# Editing a nanobody against a DUF1508 domain-containing protein

The target is a DUF1508 domain-containing protein from Mycobacteriaceae, and its sequence here may represent a single domain. The site combines a helix, the short tail that follows it, and neighbouring strands and loops.

Target sequence: MRLKGAKHVDYAMKCNKWYKLRPGDYTFTTWVGDDQLTYRVVRQQDGWLLSRKVAGAGLLILGAPAKTLSEAQAVAEADAEVGL

Starting nanobody: QVQLQESGGGLVAAGGSLRLSCAASGNIFGIRIMGWYRQAPGKERELVASIYDYGRTNYADSVKGRFTISRDNAKNTVYLAMASLKPEDTAVYYCAAKVIVIRGGGSATAKPYSYWGQGTQVTVSS

Predicted complex (target, then binder):
């Protein structure tokens, strides 16, 4: 795993750092083994849409838009931890 | 809200093969991991194999190279192909599904939750 000039996020350390790409657009990257999981929360008309991208597996929309940014981020964090 | 239906257990001679199936129904869109656990009499339940929605698999060391987990996303079904079976594989095999549950209210909290099947007996005769 390699982040170009950015902070390394380790699942075992449970890093909660969300990166703001721009207003209404946040990303969080973590790893399960060698698999890189990138979550993105984007503001839309009806809430905050959460998606997950895993190389080789494509993009998954993780449910209906959440009412708040915190709710969407919590779902992403729980999804990243589900494998324990 | 998730129901798991197991099938495929039974009696098989050592060295034989068996295929377990587990079909999920209900509110299945939250399922992130499905898998198989087993429990022999007097022993703790142990993970056998699991598969993430995106395809990552995990296996217990005792079954690596002999068992294969796979899934059919269209049917929401996971399979455990068991080959080169040994008497020590004798156990009740349980299907499990891990989902993400959202707790509403003022705190945005989501947590994993596990659903379990009723179990299917696998007996390997020597």
């Amino acid at each position: 795993m390699r982040l170009k000039g950015a902070k390394h996020v380790d699942y075992a350390m449970k890093c909660n750092k969300w990166y703001k790409l721009r207003p209404g657009d946040y990303t969080f990257t973590t790893w399960v083994g060698d698999d890189q999981l990138t979550y993105r929360v984007v503001r839309q008309q009806d809430g905050w849409l959460l998606s997950r991208k895993v190389a080789g597996a494509g993009l998954l929309i993780l449910g209906a838009p959440a009412k708040t940014l915190s709710e969407a981020q919590a779902v992403a964090e729980a999804d990243a931890e589900v494998g324990l | 809200q998730v129901q798991l239906q197991e099938s495929g257990g039974g009696l098989v001679a050592a060295g034989g093969s068996l295929r377990l199936s587990c079909a999920a129904s209900g509110n299945i869109f939250g399922i992130r991991i499905m898998g198989w656990y087993r429990q022999a009499p007097g022993k703790e339940r142990e993970l056998v194999a699991s598969i993430y929605d995106y395809g990552r698999t995990n296996y217990a060391d005792s079954v690596k190279g002999r068992f294969t987990i796979s899934r059919d996303n269209a049917k929401n079904t996971v399979y455990l192909a068991m080959a080169s079976l040994k008497p020590e594989d004798t156990a009740v095999y349980y299907c499990a599904a891990k989902v993400i549950v959202i707790r509403g209210g003022g705190s945005a909290t989501a947590k994993p939750y596990s659903y379990w099947g009723q179990g299917t007996q696998v007996t390997v005769s020597s």

Residues are numbered sequentially along each chain, without an antibody scheme. All structures and binding effects described here are inferred by computation, not observed.

Initially, the binder's CDR1 and CDR3 lie against the target's helix and tail, around V75, D79 and V82, while CDR2 reaches target V32, D35, L37, R52 and V54. Each step edits the parent, meaning the best design so far.

## Step 1: D53Y

With D53Y in CDR2, the nanobody is predicted to bind much worse. The parent's aspartate forms a salt bridge with target R52, which a neutral, bulky tyrosine cannot reproduce. The variant has no reliable pose, so blaming the missing charge is an inference.

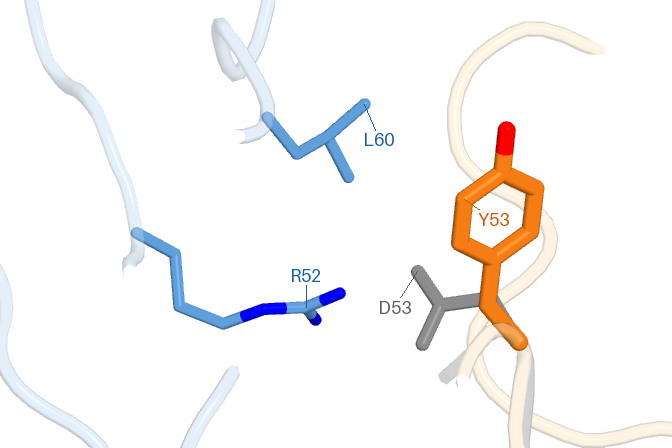
D53Y, overlaid on the parent's pose near target R52 and L60, with the old side chain gray, the new one orange and target residues blue. Dashes in these pictures mark polar contacts in a single prediction; only those that persist from model to model count as bonds in the text.

## Step 2: Y54K

Y54K, also in CDR2, is likewise predicted to bind far worse. The tyrosine rests against target D35, L37 and V54, whereas the lysine variant cannot be placed with confidence. A flexible, charged chain is probably a poor substitute for a ring on this partly hydrophobic patch.

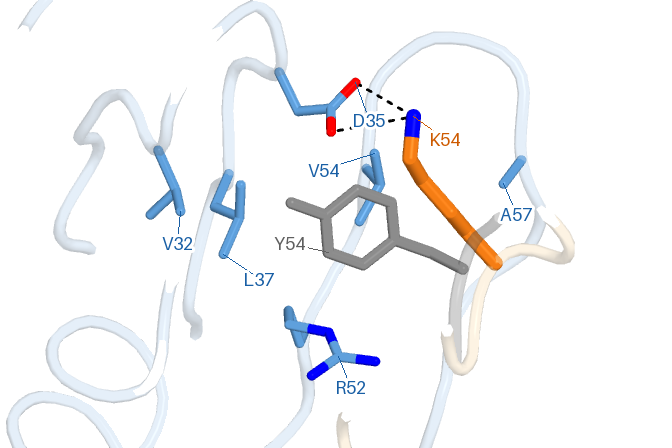
Y54K among target V32, D35, L37, R52, V54 and A57.

## Step 3: Y54S

Y54S gives a design that is predicted to bind worse. Serine only grazes target R52 and L60, the pose shifts, and binder R56 loses its contacts with target V32. Despite gains elsewhere, serine seems too small to cover the tyrosine's patch.

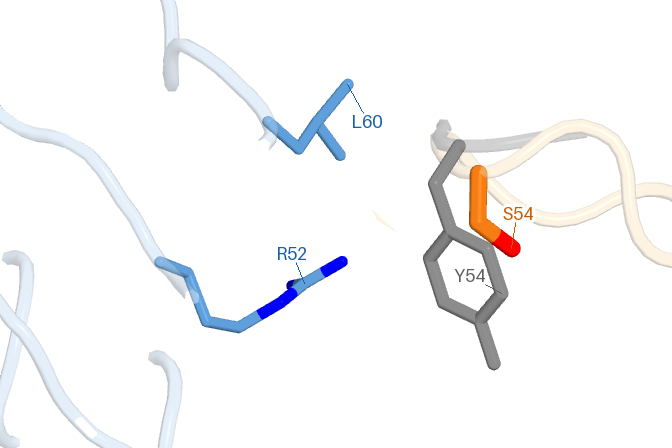
Y54S near target R52 and L60, with the parent overlaid on the new pose.

## Step 4: Y54R and T109I

Combining Y54R with T109I in CDR3 yields a variant predicted to bind much worse. No dependable pose emerges. Binder T109 has no stable target contact in the parent, so losing the ring at 54 is the likelier cause, although the edits are not separated.

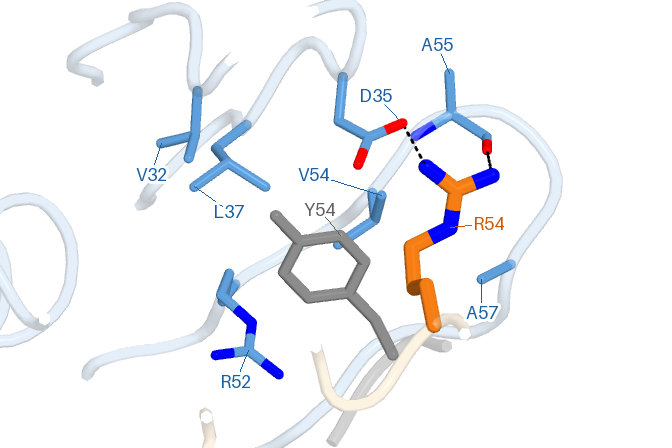
Y54R beside target V32, D35, L37, R52, V54, A55 and A57.

## Step 5: R32N

R32N in CDR1 is predicted to bind better and becomes the parent. The arginine forms a salt bridge with target D79 but sits close to the positive target R52. Asparagine hydrogen-bonds to D79 and still touches target V82, plausibly keeping the useful contacts without the repulsion. The pose also shifts, bringing binder I33 and framework Y37 onto target L84.

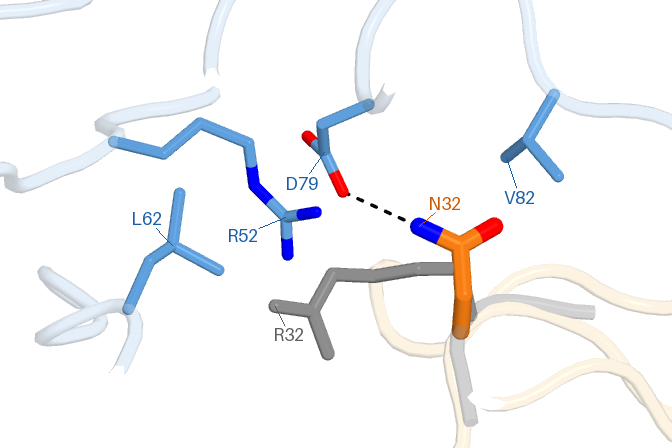
R32N with target R52, L62, D79 and V82.

## Step 6: S107V and A108Y

The CDR3 pair S107V and A108Y is predicted to bind far worse. The original residues merely brush target P65 and V75. Valine finds no lasting contact, tyrosine only skims target E71, and binder Y37 and Y52 lose hydrogen bonds to the target's tail. The added bulk may disturb the loop, but neither edit can be singled out.

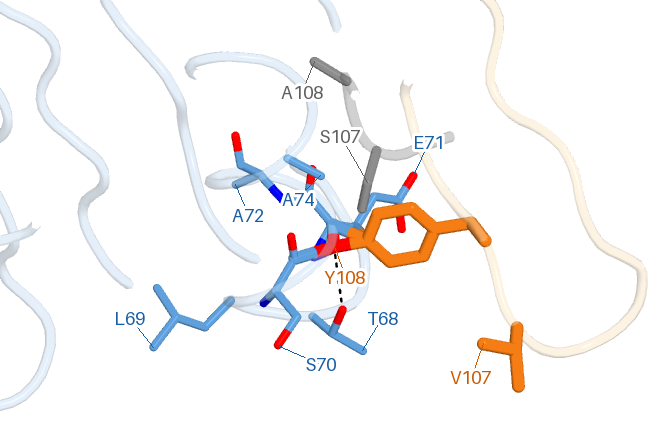
A108Y and S107V near target T68, L69, S70, E71, A72 and A74, with the parent overlaid on the new pose.

## Step 7: N32R and I33A

When N32R accompanies I33A in CDR1, the design is predicted to bind worse. Arginine regains its salt bridge with target D79, along with its proximity to target R52, restoring the arrangement disfavoured in step 5. Alanine makes only glancing contact with the target's tail, where isoleucine lies against G83 and L84, and may add to the loss.

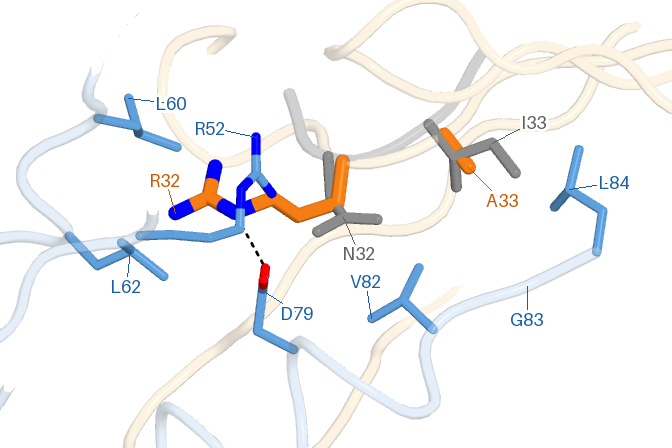
N32R and I33A with target R52, L60, L62, D79, V82, G83 and L84.

## Step 8: R56D

Reversing a CDR2 charge with R56D leaves the nanobody predicted to bind much worse. Arginine pairs with target D35, lies against target V32 and hydrogen-bonds to its backbone. The variant has no trustworthy pose, but a short, negative aspartate would presumably lose these contacts and repel D35.

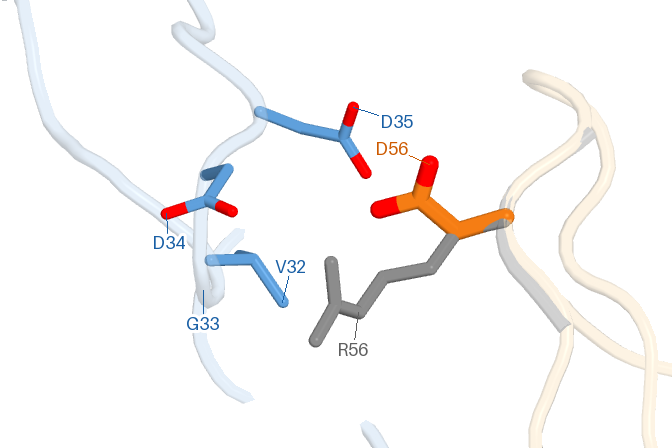
R56D, overlaid on the parent's pose near target V32, G33, D34 and D35.

## Step 9: V101Q

V101Q in CDR3 is predicted to bind about as well as the parent, which is retained. Neither side chain holds a contact with the target, which may explain the tolerance. Binder N32 trades its hydrogen bond to target D79 for bonds to the backbone of D79 and E81.

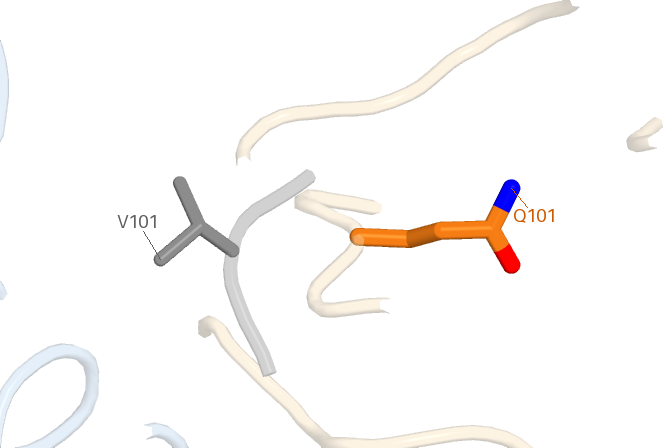
V101Q, with the parent overlaid on the new pose and no target residue close enough to draw.

## Step 10: S107T

The conservative CDR3 edit S107T is predicted to bind worse. Serine's faint contact with target P65 disappears, and threonine makes no stable replacement. Changes elsewhere resemble those of the neutral step 9, so the contacts do not explain this loss.

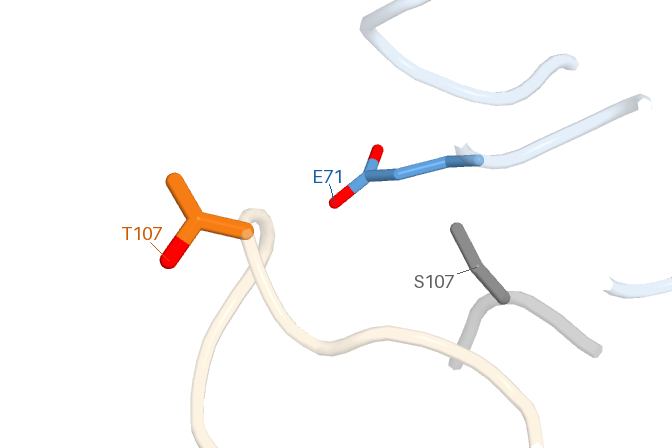
S107T near target E71, with the parent overlaid on the new pose.

## Step 11: N32F and I33N

Together, N32F and I33N are predicted to bind far worse. Phenylalanine lies against target L62 and D79 but cannot supply the side-chain hydrogen bond, while the polar N33 keeps only target L84 of isoleucine's partners. The pose shifts and binder Y52 lets go of target V82. Either CDR1 edit could be responsible.

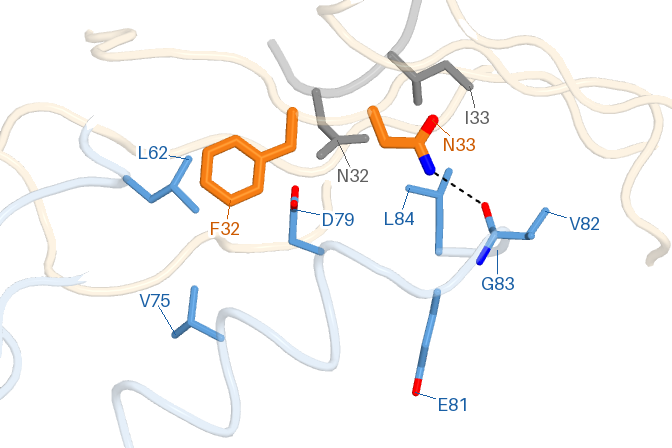
N32F and I33N with target L62, V75, D79, E81, V82, G83 and L84.

## Step 12: K98D

With K98D in CDR3, the design is predicted to bind much worse and lacks a convincing pose. Lysine lies along target V82 and G83 and hydrogen-bonds to the G83 backbone. Aspartate has less reach and no side-chain donor, so it probably cannot hold the tail.

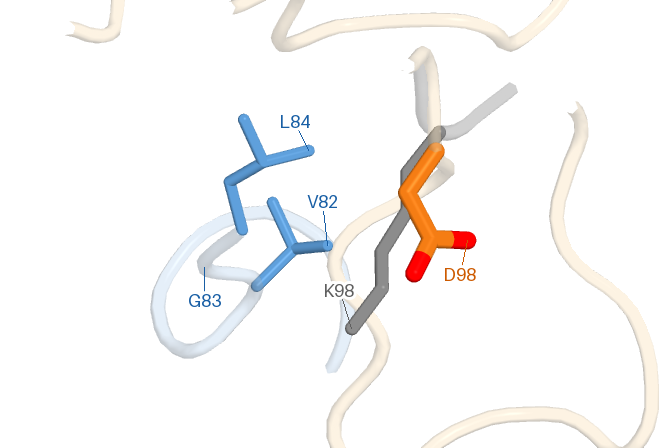
K98D, overlaid on the parent's pose near target V82, G83 and L84.

## Step 13: Y52R

Y52R in CDR2 is predicted to bind better and is carried forward. Tyrosine touches target V82 and hydrogen-bonds to its backbone. Arginine keeps the packing and engages target D79 through both a salt bridge and a backbone hydrogen bond. It also approaches target R52, but from this position the attraction apparently outweighs the repulsion.

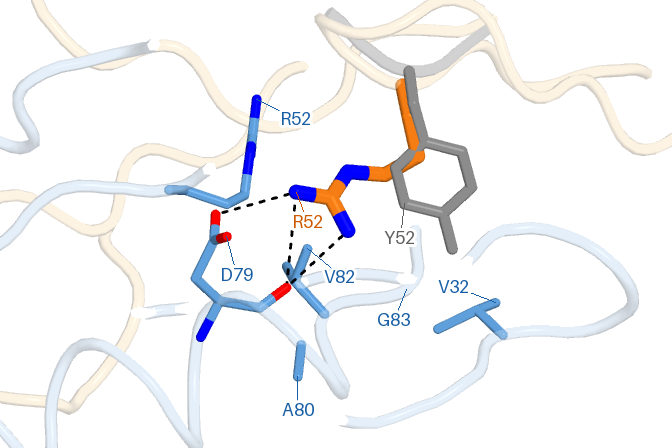
Y52R with target V32, R52, D79, A80, V82 and G83.

## Step 14: G30I and P112V

A design with G30I in CDR1 and P112V in CDR3 is predicted to bind better, and both edits enter the parent. Neither original residue has a stable contact at this stage. In a shifted pose, isoleucine meets the hydrophobic target L60, and valine forms a main-chain hydrogen bond with target V9, while binder I102 loses two such bonds. Proline lacks an amide hydrogen, so replacing it may ease strand pairing, but the credit cannot be divided.

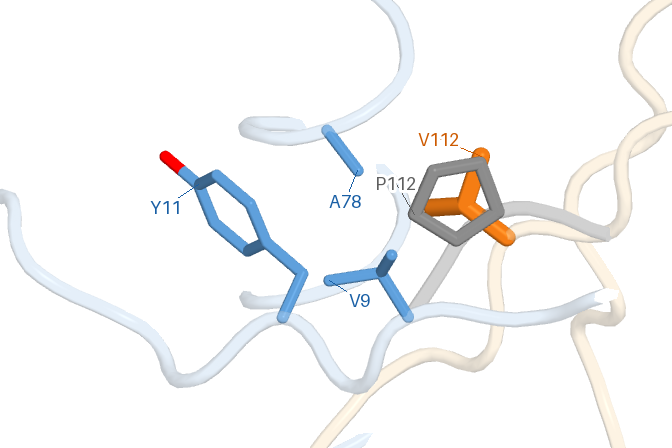
P112V near target V9, Y11 and A78, with the parent overlaid on the new pose.

## Step 15: R52Y

Reverting the binder with R52Y gives a variant predicted to bind worse. Tyrosine hydrogen-bonds to the backbone of target V82 but gives up both interactions with target D79, supporting the interpretation of step 13.

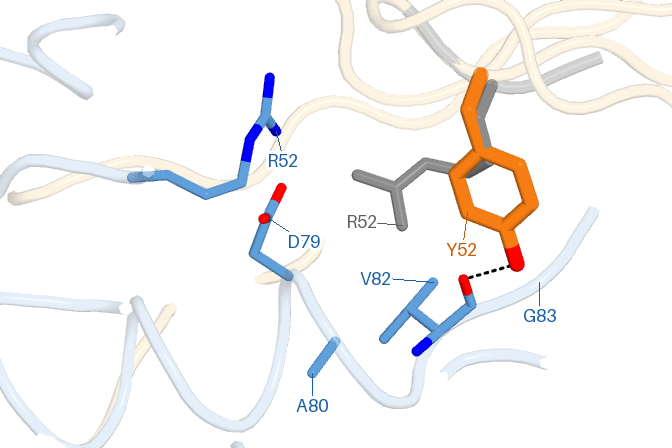
R52Y with target R52, D79, A80, V82 and G83.

## Step 16: R52S and G106A

Pairing R52S with G106A in CDR3 also produces a design predicted to bind worse. Serine keeps none of arginine's contacts with target D79 and V82, and alanine loses glycine's marginal ones with target K67, T68 and E71. Removing the arginine is the likelier cause, though G106A may contribute.

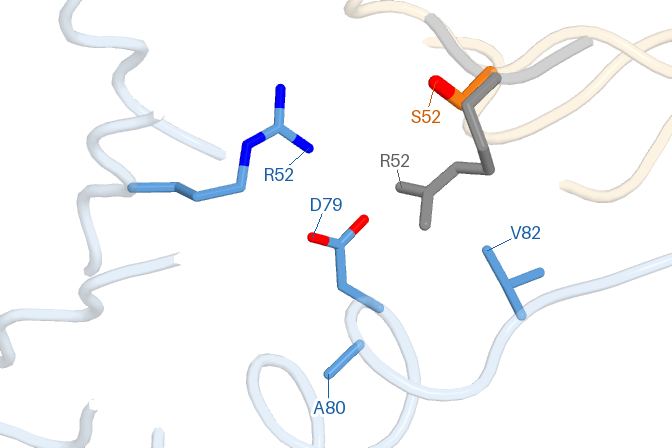
R52S near target R52, D79, A80 and V82.

## Step 17: Y54F and T109S

With Y54F and T109S, the nanobody is predicted to bind about equally well, and the parent stands. Phenylalanine preserves the packing on target D35, L37 and V54 and adds target R52, suggesting that the ring matters more than the hydroxyl. Serine only brushes target Y11 and A12, against which threonine sits firmly.

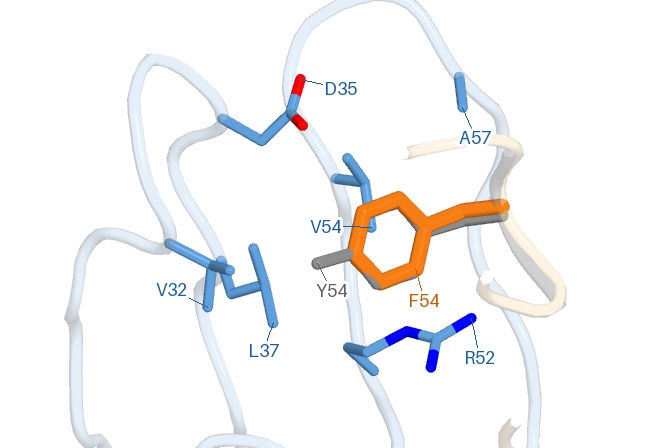
Y54F among target V32, D35, L37, R52, V54 and A57.

## The resulting design

The best design comes from step 14 and carries G30I, R32N, Y52R and P112V. It is predicted to bind far better than the starting nanobody, with a confidently modelled interface.

Final nanobody: QVQLQESGGGLVAAGGSLRLSCAASGNIFIINIMGWYRQAPGKERELVASIRDYGRTNYADSVKGRFTISRDNAKNTVYLAMASLKPEDTAVYYCAAKVIVIRGGGSATAKVYSYWGQGTQVTVSS

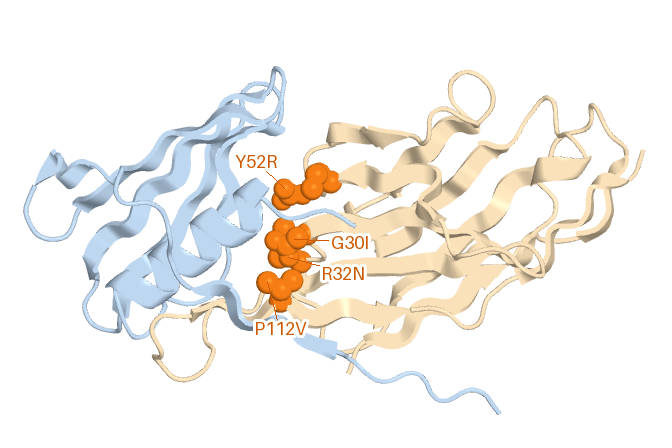
The final complex, with the target pale blue, the binder pale orange and side chains differing from the start as orange spheres.

## What the target wants from a binder

In CDR2, the predictions favour an acid at 53 facing target R52, an aromatic ring at 54 over target L37 and V54, and arginine at 56 facing target D35. Target D79 is best served by a neutral hydrogen-bonding residue at binder 32 and arginine at binder 52. The target's V82–L84 tail is held by the binder's hydrophobic I33, its long, positive K98 and its framework Y37.

The favoured model also places hydrophobic binder I30 on target L60, and I100 and I102 on the target helix. Binder A110, V112 and S114 pair through their backbones with target Y11, V9 and K7, an arrangement that proline at 112 would probably hinder.

The predictions argue against charge reversal at binder 56 or 98, small or positive residues at 54, loss of the acid at 53 or the arginine at 52, and extra bulk around 107 and 108.